How does a binder grip a surface where greasy side chains lie among exposed backbone and charged groups? This site on a putative histone acetyltransferase-related protein from Hyphomicrobiales poses that problem: covering hydrocarbon is favorable, but polar groups stripped of water need new partners.

Target sequence: MSVLLGADDQLLGFYAVNAHSVDYAELPKKYARTRPSHSSIPAAFISMIGVDQRFQGNGLGGILLVDALKKLARASETLGIAVVLMDVLDCGNEEATKRRLALYTGYGFSKLENAPLRLFLPIQDARALLI

Starting minibinder, 87 residues: SLEKLAELGRVGAAMRALARRTPEPDDATIARMEGYFSRAQALFAELRNDPALSDADQQEVRRLFFTGFSIQADFDKSYLEVKAANN

The binder lays helices 2 and 3 against the site and serves as the first lead. All structures here are predicted, and every binding outcome is inferred from them, not measured.

Problem: What does K77T do in binder helix 3?

Solution: It is predicted to weaken binding. Lys77 rests against target Ile63, which the shorter threonine may not reach, though the mutant cannot be placed reliably.

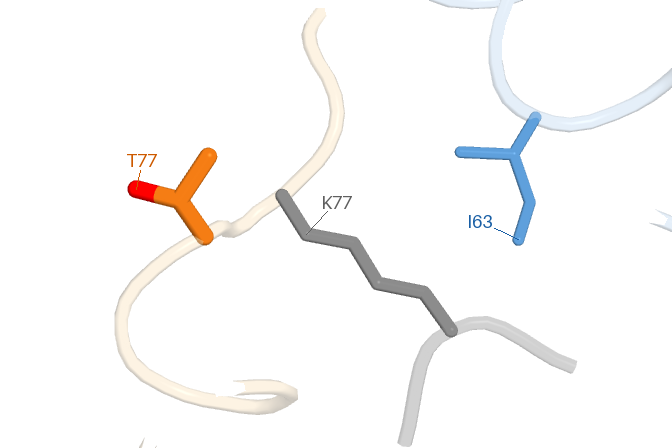
K77T overlaid on the lead's pose near target Ile63, with the old side chain gray, the new orange and target residues blue. Here and below, any dashes link polar atoms that lie close in one sampled model; the text goes by what most predictions agree on, which may be fewer bonds.

Problem: How does the charge reversal R48E fare in helix 2?

Solution: Predicted affinity falls. Arg48 hydrogen-bonds to target Ser110 and the backbone of Thr105 and Gly108. The mutant's pose is uncertain, but glutamate's inability to donate hydrogen bonds to carbonyls is a plausible cause.

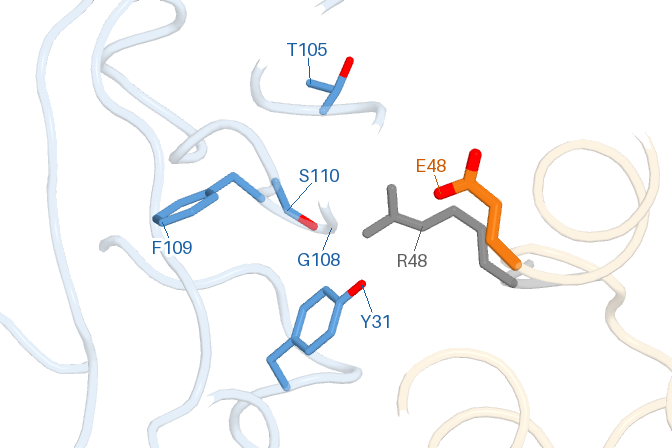
R48E overlaid on the lead's pose near target Thr105, Gly108 and Ser110.

Problem: What happens when F37Y adds a hydroxyl in helix 2?

Solution: Predicted binding is greatly reduced. Phe37 lies against target Tyr107, and no dependable complex emerges with tyrosine. The hydroxyl may lack room or a partner.

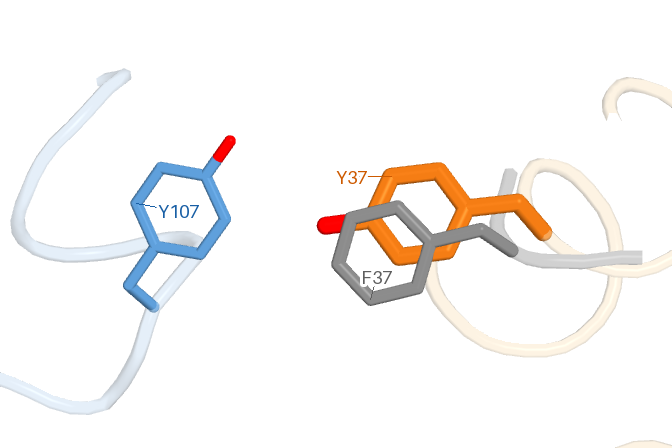
F37Y overlaid on the lead's pose near target Tyr107.

Problem: What comes of combining R48L, A52S and K77R?

Solution: Predicted affinity rises sharply, and this mutant becomes the current lead. Leu48 gives up arginine's hydrogen bonds, loop residue 52 still has no lasting contact, and Arg77 only grazes target Leu4 and Ile63. Elsewhere, binder Phe69 gains target Leu129, and binder Ser70 hydrogen-bonds to target Lys70 and the Leu129 backbone. The substituted residues' own contacts do not explain the gain, and none can be credited alone.

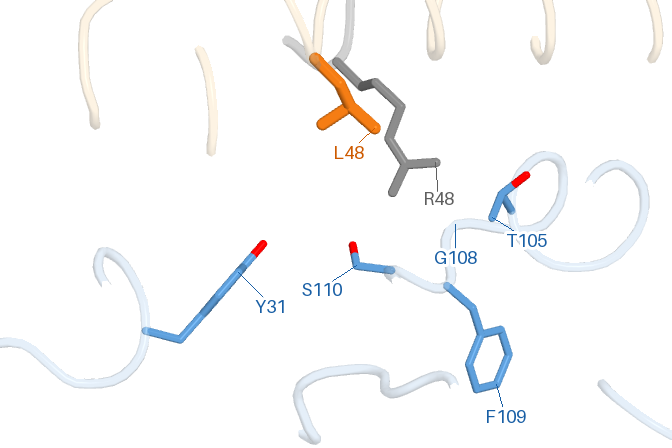
R48L near target Thr105, Gly108 and Ser110.

Problem: What does T67I do in helix 3?

Solution: It is predicted to strengthen binding and is kept. Thr67 only brushes target Ala128, whereas isoleucine meets target Ile131, probably a better hydrophobic match. Binder Arg77 also settles against target Ile63.

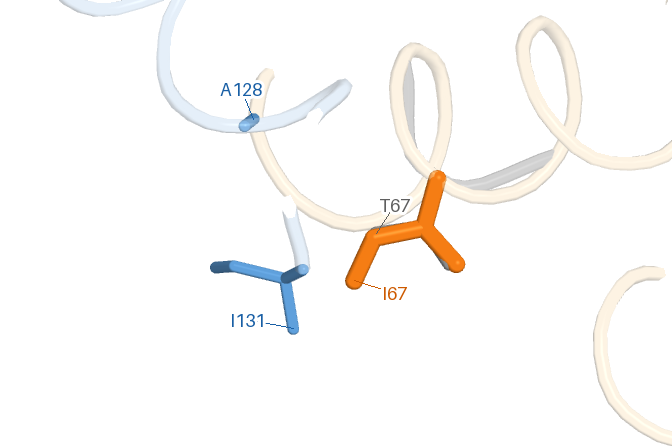
T67I near target Ala128 and Ile131.

Problem: How do R63F, I67L and F69R act together in helix 3?

Solution: The predicted effect is strongly negative. Phe63 leans on target Asp125 and Ala128, and Leu67 trades target Ile131 for Ala128. Phe69 touched target Gly62, Leu65, Val66, Tyr107 and Leu129, but arginine retains only Tyr107. The binder shifts, losing contacts from its Phe37, Gln41 and Phe44. Charge in a hydrophobic patch is a likely contributor, though it is not tested alone.

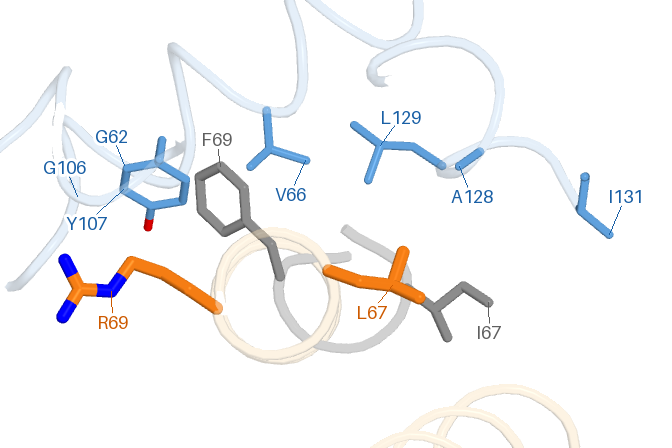
F69R and I67L near target Val66, Tyr107, Ala128 and Ile131.

Problem: What about R62S, F65L and A84Y, also in helix 3?

Solution: Predicted affinity falls steeply. In the current lead, Arg62 forms a salt bridge with target Asp125, Phe65 meets target Tyr107, and Ala84 meets target Ala7. The mutant has no trustworthy pose, and lost charge, a lost ring or added bulk could each matter.

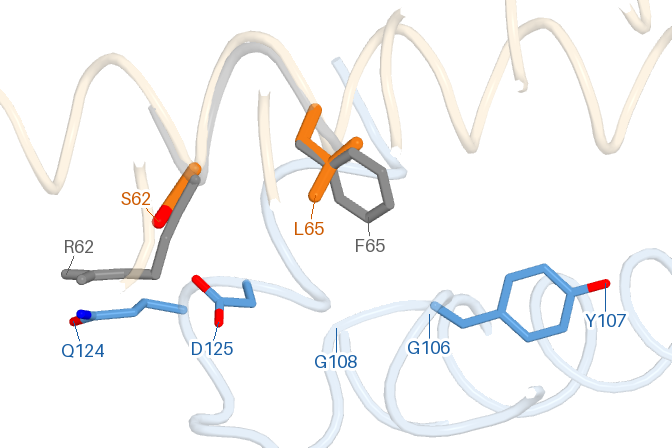
R62S and F65L overlaid on the lead's pose near target Tyr107 and Asp125.

Problem: How does F65Y fare?

Solution: It is predicted to be very harmful. Tyrosine keeps the contact with target Tyr107 and adds hydrogen bonds to the backbone of Gly106 and Tyr107, but binder Phe37 loses its hold on that tyrosine. Accommodating the hydroxyl may disturb the aromatic cluster more than the new bonds repay.

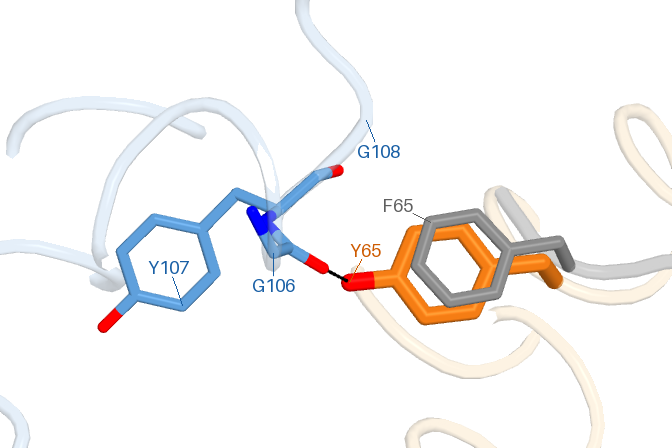
F65Y near target Gly106, Tyr107 and Gly108.

Problem: What follows when F69L swaps a ring for a branched chain?

Solution: Predicted binding is essentially unchanged, and the current lead keeps Phe69. Leucine loses target Gly62 and Leu65 but still covers Val66, Tyr107 and Leu129, which appears to be enough.

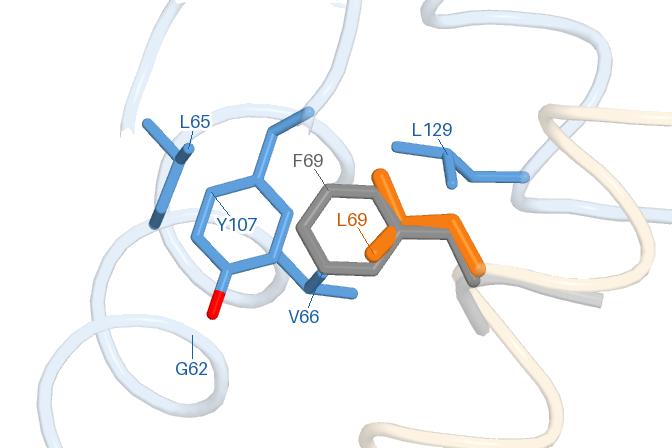
F69L near target Gly62, Leu65, Val66, Tyr107 and Leu129.

Problem: What is the joint effect of I30L, I67T and R77K?

Solution: They are predicted to weaken binding greatly, leaving the pose unresolved. Ile30 in helix 2 has no regular target contact. The two reversions remove Ile67, which meets target Ile131, and Arg77, which touches target Ile63 and forms a salt bridge with Asp67. Those losses may be responsible, but I30L could also disturb the binder's fold.

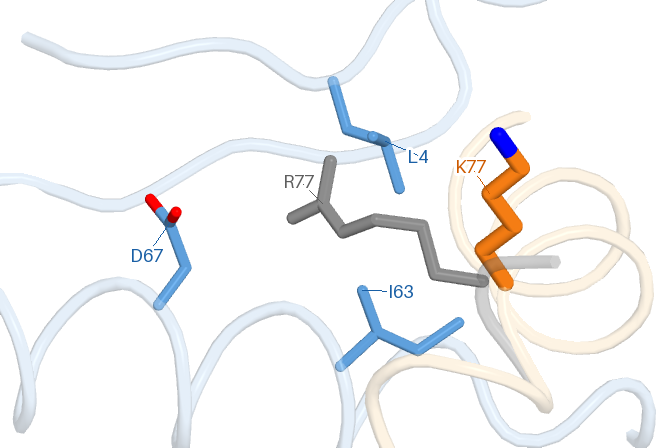
R77K overlaid on the lead's pose near target Leu4, Ile63 and Asp67.

Problem: What happens when F69G removes the side chain?

Solution: Predicted binding is reduced. Glycine hardly reaches target Val66 and Tyr107, although binder Gln41 gains a contact with target Gly106. Set beside leucine's result, this suggests that position 69 needs hydrophobic bulk. Glycine may also loosen the helix.

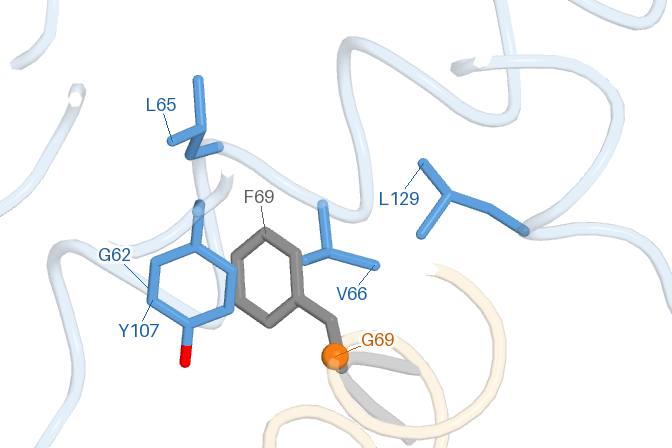
F69G near target Val66, Tyr107 and Leu129.

Problem: How does F66I fare in helix 3?

Solution: Predicted affinity drops sharply. Phe66 nestles among target Tyr107, Gly108, Leu121, Asp125 and Leu129. The mutant's placement is uncertain, but a smaller, beta-branched side chain probably cannot fill the ring's space.

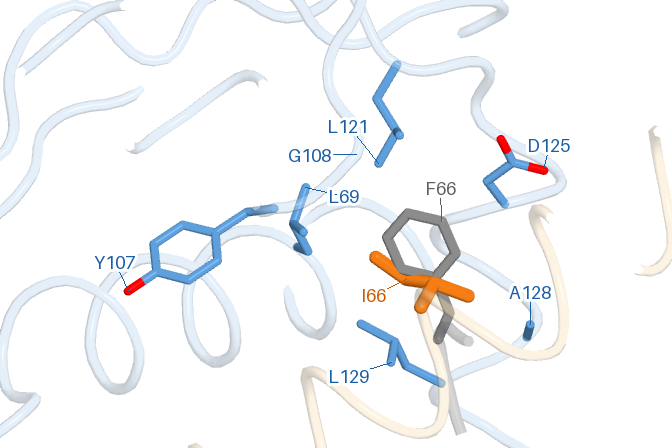
F66I near target Tyr107, Leu121, Asp125 and Leu129.

Problem: What does I67F do next door?

Solution: The predicted effect is negative. Isoleucine's contact with target Ile131 disappears, and phenylalanine finds no stable replacement. Shape seems to matter here as well as hydrophobicity.

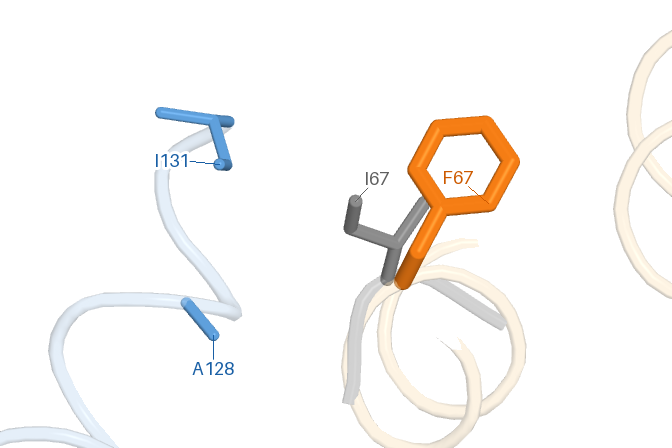
I67F near target Ala128 and Ile131.

Problem: What happens when L48R restores the original arginine?

Solution: Predicted binding is improved, making this the current lead. Where leucine had no persistent contact, arginine lies against target Gly108 and hydrogen-bonds to the backbone of Thr105, Gly108 and Phe109. The earlier triple mutant therefore probably owed its gain to A52S, K77R or both.

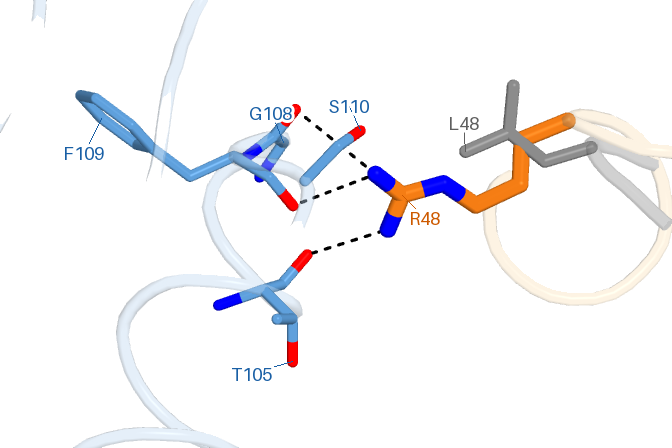
L48R near target Thr105, Gly108 and Phe109.

Problem: What does E46A do in helix 2?

Solution: It is predicted to be harmless, with no clear benefit, and is not kept. Neither glutamate nor alanine engages the target consistently, which fits that result.

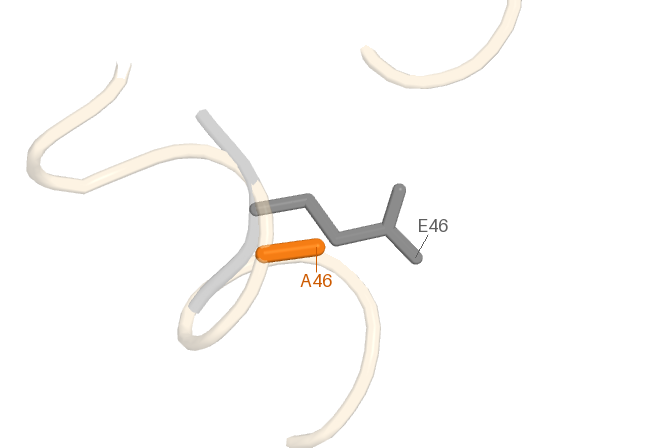
E46A, with no target residue close enough to be drawn.

Problem: How does R48Y fare?

Solution: It is predicted to weaken binding. Tyrosine hydrogen-bonds to target Ser110 but loses arginine's bonds to the target backbone. A hydroxyl is probably a poor substitute for the spread of donors on a guanidinium group.

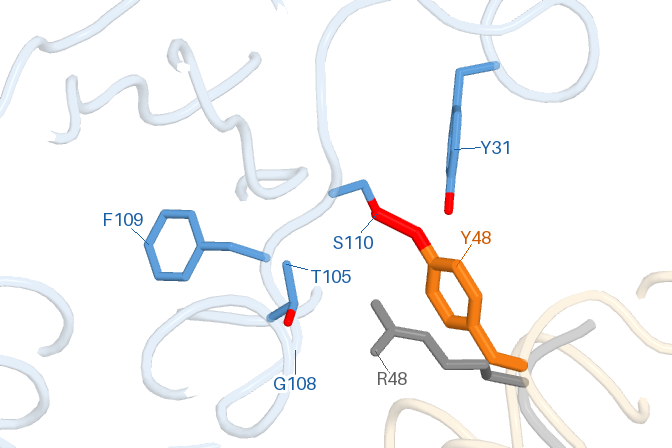
R48Y near target Thr105, Gly108, Phe109 and Ser110.

Problem: What comes of combining F37I, D76L and R77E?

Solution: Predicted affinity falls a long way, and no reliable complex results. In the current lead, Phe37 meets target Tyr107, while Asp76 and Arg77 touch target Ile63. Glu77 would replace the salt bridge to target Asp67 with like charges, but the three effects cannot be separated.

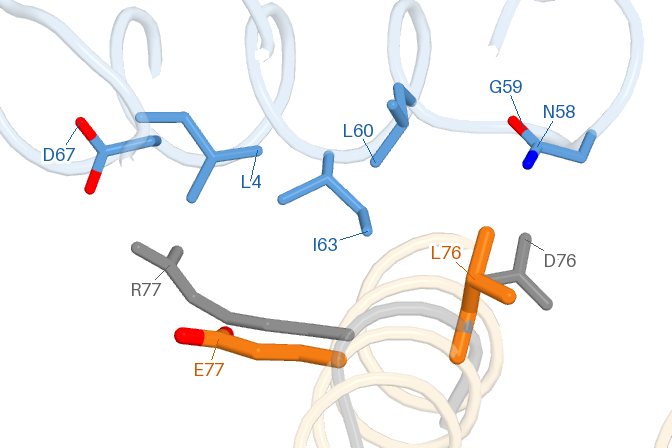
D76L and R77E near target Leu60, Ile63 and Asp67.

The best design overall is the lead produced by L48R. It differs from the start by A52S, T67I and K77R, and has a confidently modelled interface and much stronger predicted binding.

Final sequence: SLEKLAELGRVGAAMRALARRTPEPDDATIARMEGYFSRAQALFAELRNDPSLSDADQQEVRRLFFIGFSIQADFDRSYLEVKAANN

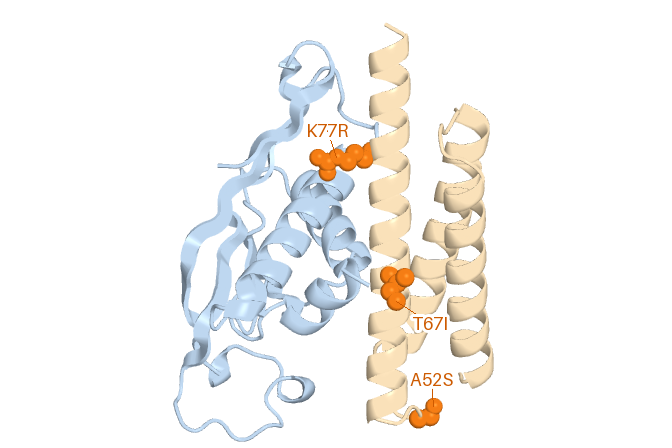
The final complex, with the target pale blue, the binder pale orange and side chains that differ from the start as orange spheres.

The predictions favor a hydrophobic cluster around target Tyr107, built from binder Phe37, Phe65, Phe66 and Phe69. Position 69 accepts leucine, while the others do best as phenylalanine among the residues tried. Beside them, isoleucine at binder position 67 suits target Ile131.

Around that core, they favor polar groups with matching partners. Binder Arg48 donates hydrogen bonds to the target backbone, and binder Ser70 bonds to target Lys70 and the Leu129 backbone. Binder Arg62, Asp74 and Arg77 pair with target Asp125, Lys70 and Asp67, respectively, although no mutant isolates these salt bridges.

They argue against hydroxyls on the rings at binder positions 37 and 65, isoleucine at 66, phenylalanine at 67, glycine at 69, and glutamate, leucine or tyrosine at 48. Arginine at 69 and glutamate at 77 also look unfavorable, on the weaker evidence of combined substitutions.